# Substitutions in a minibinder against a Bacteroidota acyl-CoA thioester hydrolase

The target is an acyl-CoA thioester hydrolase from Bacteroidota, possibly a single domain of the protein.

Target sequence: MTNSSNSAKFSHTIQVQAEDIDLLGHVNNVVYLRWVQEVATAHWHYAATENLKKLYLWVVLRHEIDYLRPAFLTDQIQGFTWVGEHQGAKFDRFVTLYRAGSEQLLASAKTTWCLLDATTLRPKRIDQDILAIL

Starting 80-residue minibinder: DDDDDAISELVEIIEADLPEAARRAGRNRTWEVTVMLGEYFSPEELRELARRVLKRLARRGYRFDAAVRTGDPPFLVFRA

Folding the sequences together gives this model.
């Protein structure tokens, strides 16, 4: 596996919290969805200028997530994200969540995001100002 | 009024997207799609959006359900 593919992807570290653990001693699956959104949001905040953040908002239209392995309180989570195809106001995004230090894939997700104009809340076509930074 | 508003545009986008999502999920039997709009739209706006999406899809022969779930923020779920 070439590191250039993974090093070209934005990464974000998540700490498992005690509140994330269910009575069976592992992370509840709904928490994975929160983590997927957190990784994606961190990428936008890193990549976008302050002006772009004022002009635009992102909302989720659909998550498609595979839960592959449990996570535990002792884990640190390493998320990676990158974008796929866009059409109109929609942009596909991929997130993988790994157990840090182990190469174990915990979850894999595809999210369909929709770009909104921050003032009108109307869907906004994905143009070069967005494509240049993602 | 201005039926070109944000809700109307989102209805069109979600209506176009859901049949593809349902087709992909159909081979796995159960199907559920979560739409996270509640940070920017009220529960009543989410219910209206859902009603309009379901109405349009029903005209095309789809039998989906929708519900607005409580949360922080609230969110919308579609399922077959």
């Amino acid at each position: 596996m070439t590191n250039s593919s993974n090093s070209a992807k934005f990464s974000h570290t998540i700490q498992v919290q005690a509140e994330d653990i269910d009575l069976l001693g592992h992370v509840n699956n709904v928490v994975y969805l929160r983590w997927v959104q957190e990784v994606a949001t961190a990428h936008w905040h890193y990549a976008a200028t302050e002006n772009l953040k004022k002009l635009y908002l992102w909302v989720v239209l659909r998550h498609e997530i595979d839960y592959l392995r449990p996570a535990f309180l002792t884990d640190q989570i390493q998320g990676f994200t990158w974008v796929g195809e866009h059409q109109g106001a929609k942009f596909d995004r991929f997130v993988t969540l790994y157990r840090a230090g182990s190469e174990q894939l915990l979850a894999s997700a595809k999210t369909t995001w929709c770009l909104l104009d921050a003032t009108t809340l109307r869907p906004k076509r994905i143009d070069q100002d967005i494509l240049a930074i993602l | 009024d201005d039926d070109d508003d944000a809700i109307s545009e989102l209805v069109e986008i979600i209506e176009a997207d859901l049949p593809e999502a349902a087709r992909r999920a159909g081979r796995n039997r159960t199907w559920e799609v979560t739409v996270m709009l509640g940070e920017y739209f009220s529960p009543e706006e989410l219910r209206e959006l859902a009603r309009r999406v379901l109405k349009r899809l029903a005209r095309r022969g789809y039998r989906f359900d929708a519900a607005v779930r409580t949360g922080d923020p609230p969110f919308l779920v579609f399922r077959a």

The target site centers on a strand running from L57 to E64, with K90, C114 and L116 on other strands, L33 and Q37 in helix, and a loop from T120 to P123. The binder meets it mainly through its first helix, its first strand and the following loop.

All structures and effects described here are predicted, and none is measured. Each step alters the reference, meaning the best design so far. Substitutions always refer to the binder.

## L10I+V33Y

With L10I+V33Y, the binder is predicted to bind far less avidly. In the reference, helix residue L10 rests against target P123 and strand residue V33 against target R62. The variant cannot be placed reliably on the target. Altered branching at 10 or a bulky ring at 33 may spoil the fit.

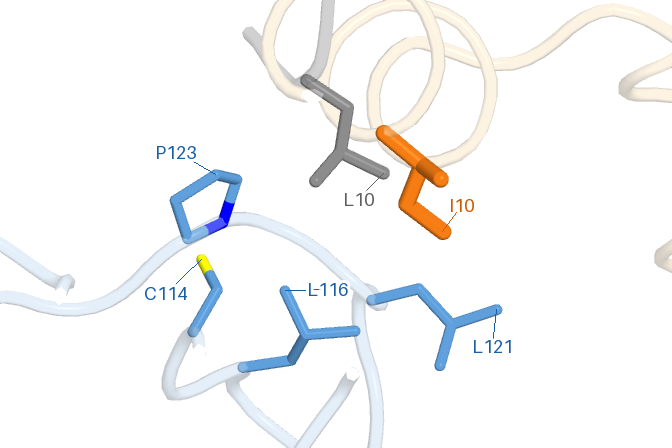
L10I is shown with the old side chain gray, the new one orange, and target C114, L116, L121 and P123 blue. In every panel, a dashed line is a polar contact in that particular model; the text goes by what most predictions agree on, which may be fewer bonds.

## E9I+D17Y

When E9I+D17Y is introduced into the reference, predicted binding is greatly weakened. Both helix acids form salt bridges, E9 with target R122 and D17 with target R62 and K90. Neutral replacements cannot pair with these charges, which may be why no dependable binding mode emerges.

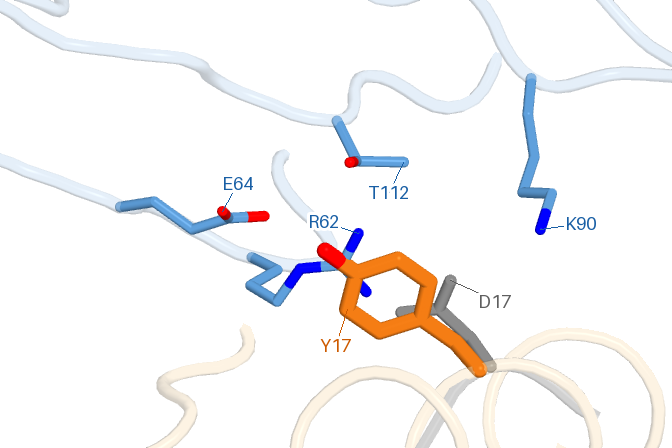
D17Y is overlaid on the earlier pose, near target R62, E64, K90 and T112.

## L37M+F41E

The prediction for L37M+F41E is a large setback. In the binder loop, L37 contacts target V59 and F41 contacts target L121. The variant's placement is uncertain, but a carboxylate is plausibly a poor partner for leucine, and the more flexible methionine may also cost something.

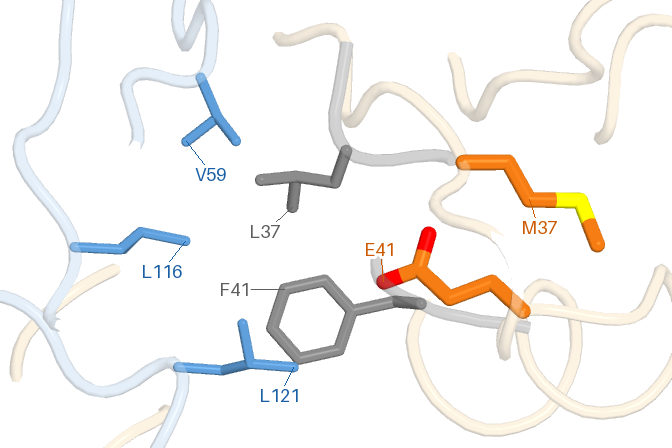
L37M+F41E is overlaid on the earlier pose, near target V59, L116 and L121.

## E9D+A21V

Consider E9D+A21V, which improves modelled binding. The shorter D9 keeps the salt bridge to target R122 and the contact with P123, although it no longer packs against R122. Farther along the helix, V21 lies against target R62 as alanine does, perhaps offering more nonpolar surface. Either substitution could supply the gain, and both enter the reference.

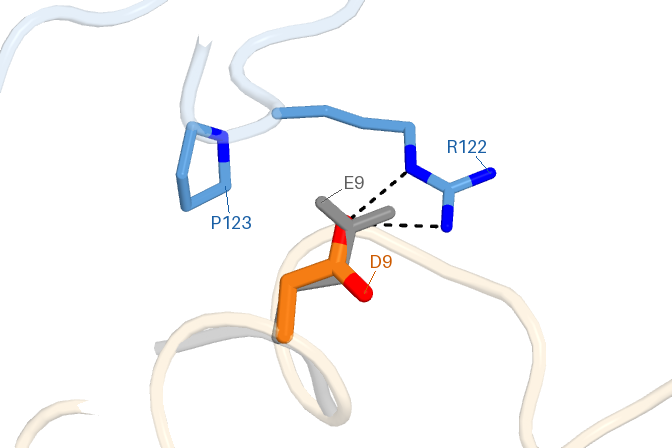
E9D is shown beside target R122 and P123.

## D9I+T34V

Think of D9I+T34V as a large downgrade to predicted binding. Binder D9 pairs with target R122, whereas T34, on the strand, only grazes target L61 and R62. No reliable complex results. Both variants with isoleucine at 9 fare badly, suggesting that the acid matters, though neither isolates it.

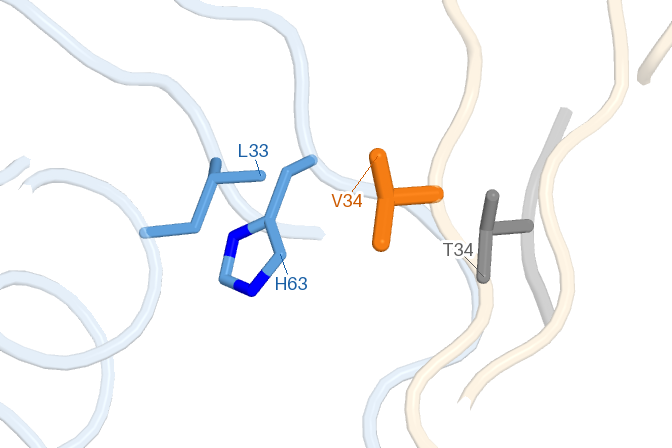
T34V is shown with target L33 and H63.

## I14F+V21K

Computed binding after I14F+V21K deteriorates sharply. In the reference helix, I14 lightly touches target L61 and V21 sits against target R62. The variant has no trustworthy placement. Lysine may be repelled by R62, and phenylalanine may be too large for position 14.

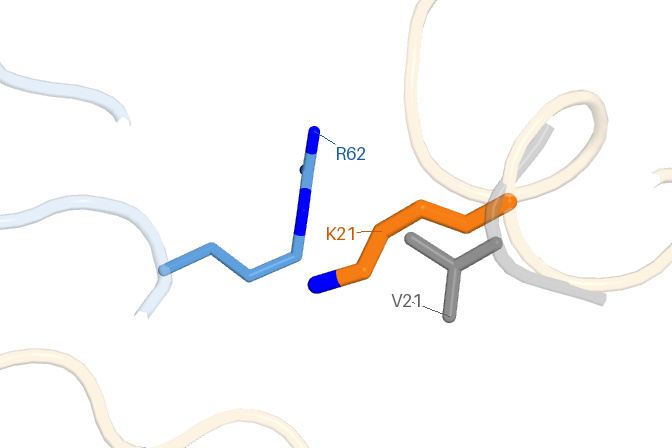
V21K is overlaid on the earlier pose, beside target R62.

## D4S+R24E

With D4S+R24E, the binder is expected to bind less avidly. Near the binder's N terminus, D4 makes a salt bridge and a backbone hydrogen bond to target R122, while S4 offers only a hydrogen bond. Helix residue R24 bridges to target E64 despite the nearby positive charges of R62 and K110, whereas E24 finds no lasting partner. Either lost bridge could explain the decline.

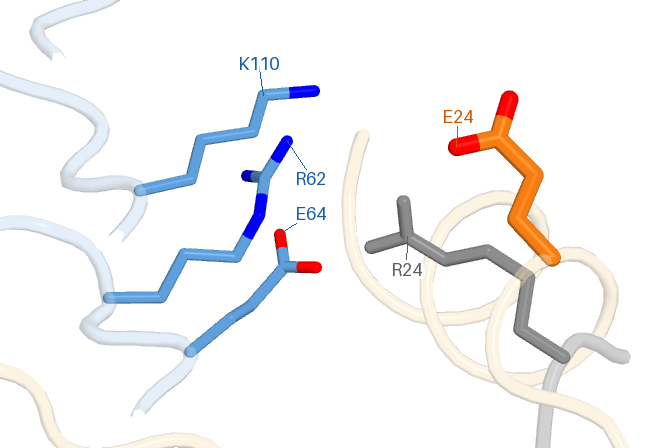
R24E is shown with target R62, E64 and K110.

## R24E+F41Y

When R24E+F41Y is introduced, modelled binding is much weaker, and the binder's position becomes uncertain. The charge reversal removes the partner of target E64, while tyrosine adds a hydroxyl to the ring that contacts target L121. The drop exceeds that of the previous step, hinting that F41Y carries its own cost.

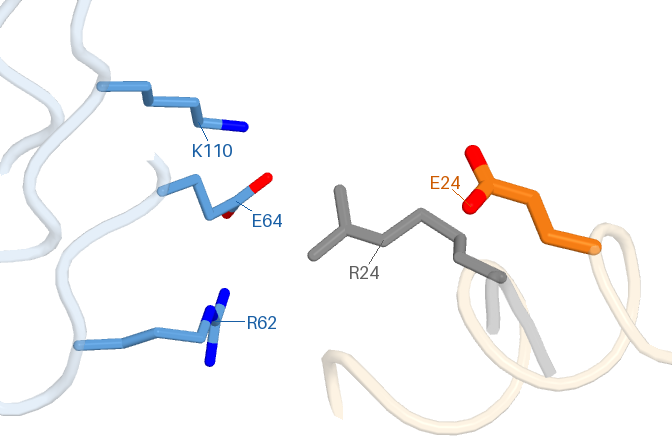
R24E is overlaid on the earlier pose, near target R62, E64 and K110.

## T34V

For T34V alone, the prediction is a setback. Binder T34 skims target L61 and R62, and V34 makes similarly faint contacts from V60 to H63, so the contacts do not explain the loss. It is milder than with D9I+T34V, implying that D9I adds harm in that pair.

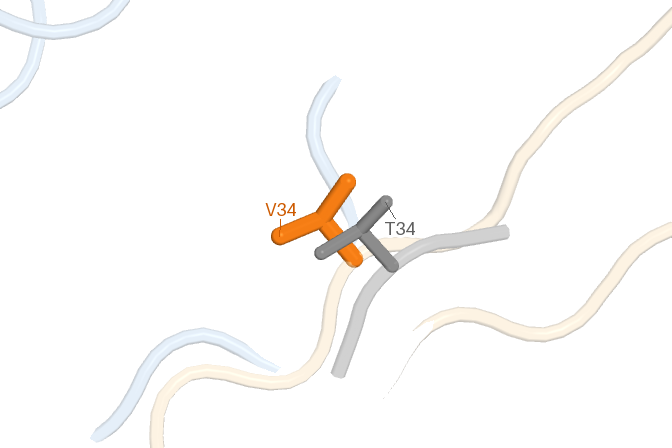
T34V is shown with no target residue close enough to draw.

## D17M+R24Q

Consider D17M+R24Q, which greatly worsens predicted binding. It neutralizes the helix residues that bridge to target R62 and K90 (D17) and to E64 (R24). The variant settles into no convincing pose, consistent with a need for complementary charges here, although the two effects cannot be separated.

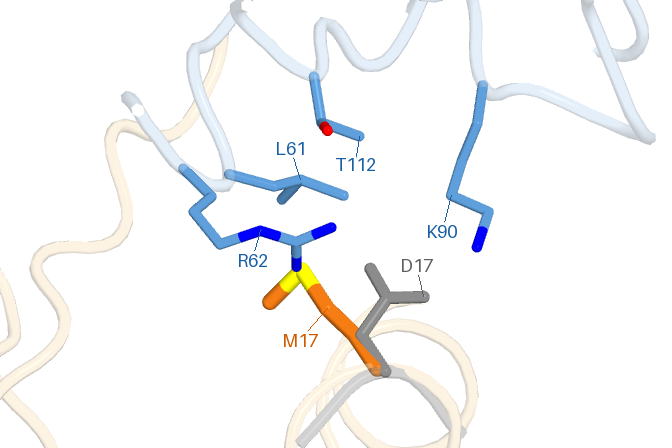
D17M is overlaid on the earlier pose, near target L61, R62, K90 and T112.

## V35T

Think of V35T as an upgrade to computed binding. On the binder strand, V35 packs against target L61. Threonine, nearly the same shape, preserves that contact and adds a hydrogen bond to the L61 backbone, the likely source of the gain. V35T is carried forward.

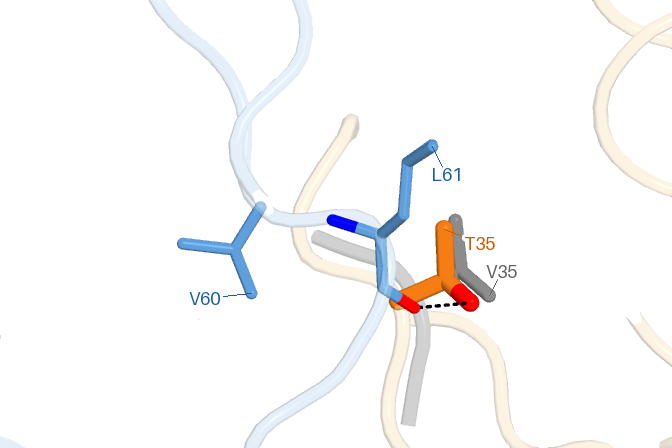
V35T is shown beside target V60 and L61.

## M36H+L46V

Predicted binding after M36H+L46V improves. Like methionine, H36 lies against target V60 and shares a backbone-to-backbone hydrogen bond with it. Position 46, in the binder's second helix, has no persistent target contact before or after. Elsewhere, binder F41 gains a contact with target L116, perhaps through a small shift of the loop. Neither substitution can be credited alone, and both join the reference.

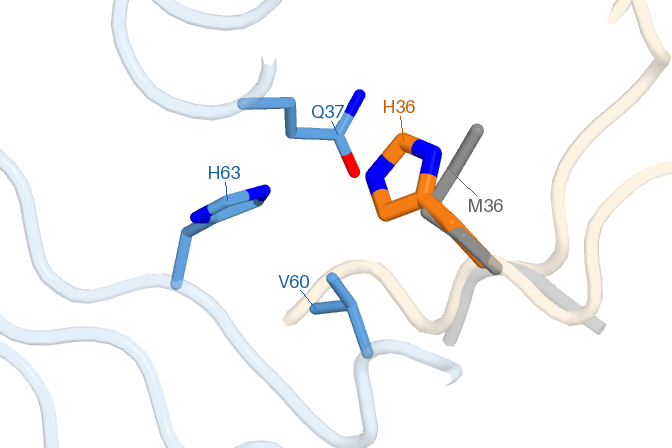
M36H is shown with target Q37, V60 and H63.

## H36D+V68I

With H36D+V68I, the binder is predicted to bind far less avidly, and its placement is unresolved. In the reference, H36 pairs with target V60, while V68, on the second strand, makes no steady target contact. Aspartate is a poor strand former and may disturb the pairing, though V68I could affect the binder's own fold.

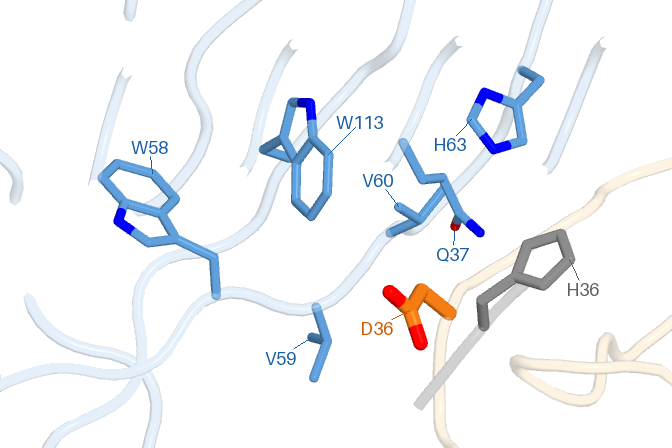
H36D is overlaid on the earlier pose, near target residues including Q37, W58, V60 and H63.

## A6R+D65T

When A6R+D65T is introduced, computed binding is weakened. The small helix residue A6 fits against target L121 and R122, whereas R6 only brushes these and T120. Position 65, on the second strand, stays out of steady contact. Binder D5 gains a backbone hydrogen bond to R122, evidently too little to compensate. A long, positive side chain may fit poorly beside that target arginine.

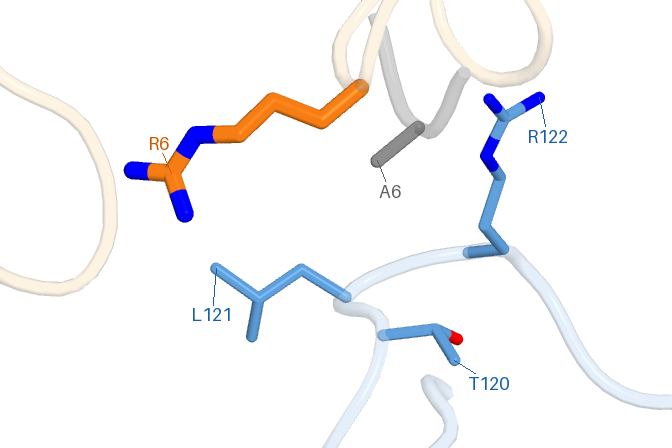
A6R is shown with target T120, L121 and R122.

## R24E+Y40F

The prediction for R24E+Y40F is a large setback. Position 24 again loses its salt bridge to target E64. In the binder loop, F40 retains tyrosine's contacts with target L57, V59 and L121. The lost bridge is the more visible cause, but the contacts do not explain why the drop exceeds that of D4S+R24E, and the missing hydroxyl may contribute.

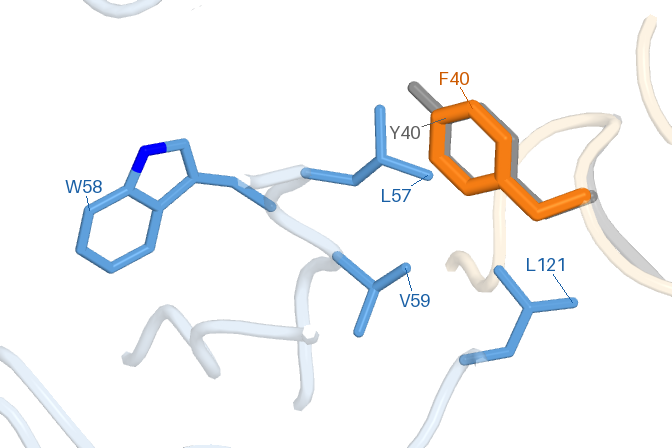
Y40F is shown with target L57, W58, V59 and L121.

## A6R+E15A

Consider A6R+E15A, which worsens modelled binding. R6 again trades close packing against target L121 and R122 for glancing contacts, and helix position 15 has no stable target partner as either residue. The same pattern with two different companions points to A6R as the probable cause.

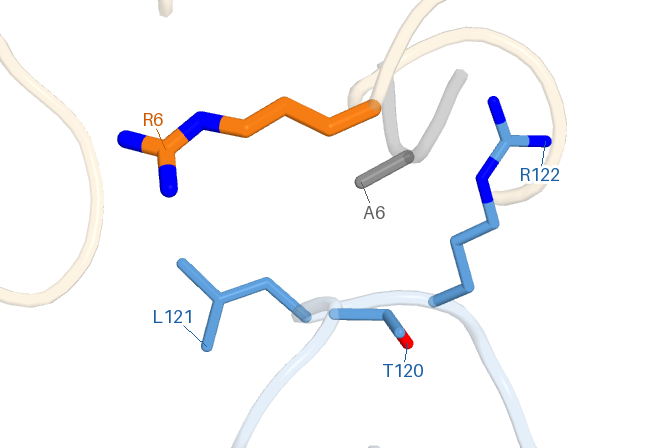
A6R is shown next to target T120, L121 and R122.

## The resulting design and the target's preferences

The best design carries E9D+A21V+V35T+M36H+L46V. It is predicted to bind far better than the starting design, through a confidently modelled interface.

Final sequence: DDDDDAISDLVEIIEADLPEVARRAGRNRTWEVTTHLGEYFSPEEVRELARRVLKRLARRGYRFDAAVRTGDPPFLVFRA

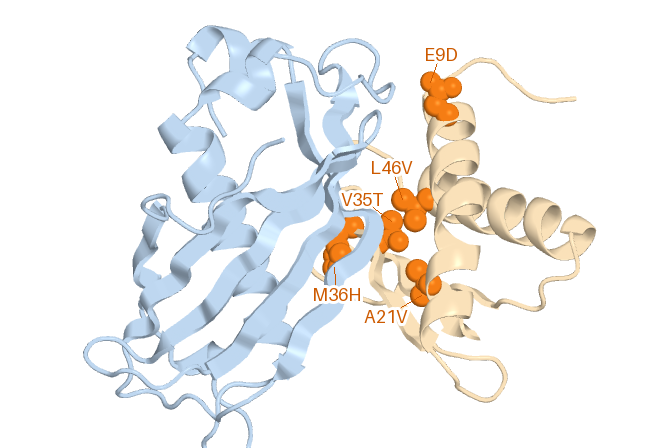
The whole final complex is shown with the target pale blue, the binder pale orange and the side chains that differ from the start as orange spheres.

The predictions favor complementary charges in and just before the binder's first helix: acids at 4 and 9 for target R122, an acid at 17 for R62 and K90, and arginine at 24 for E64. Nonpolar residues fill the spaces between, with a small A6 against target L121 and R122, L10 and I13 against P123, I14 against L61, and V21 against R62.

On the binder strand, they favor V33 against target R62, threonine at 34, threonine at 35 to hydrogen bond with the L61 backbone, and a residue at 36, such as histidine, that keeps backbone pairing with V60. In the following loop, binder L37, Y40 and F41 cover the hydrophobic surface formed by target L57, V59, L116 and L121.

The predictions disfavor valine at 34. On evidence from paired substitutions, they also argue against removing the salt bridges, placing positive residues at 6 or 21 beside target arginines, putting acids at 36 or 41, and introducing aromatic rings at 14 or 33.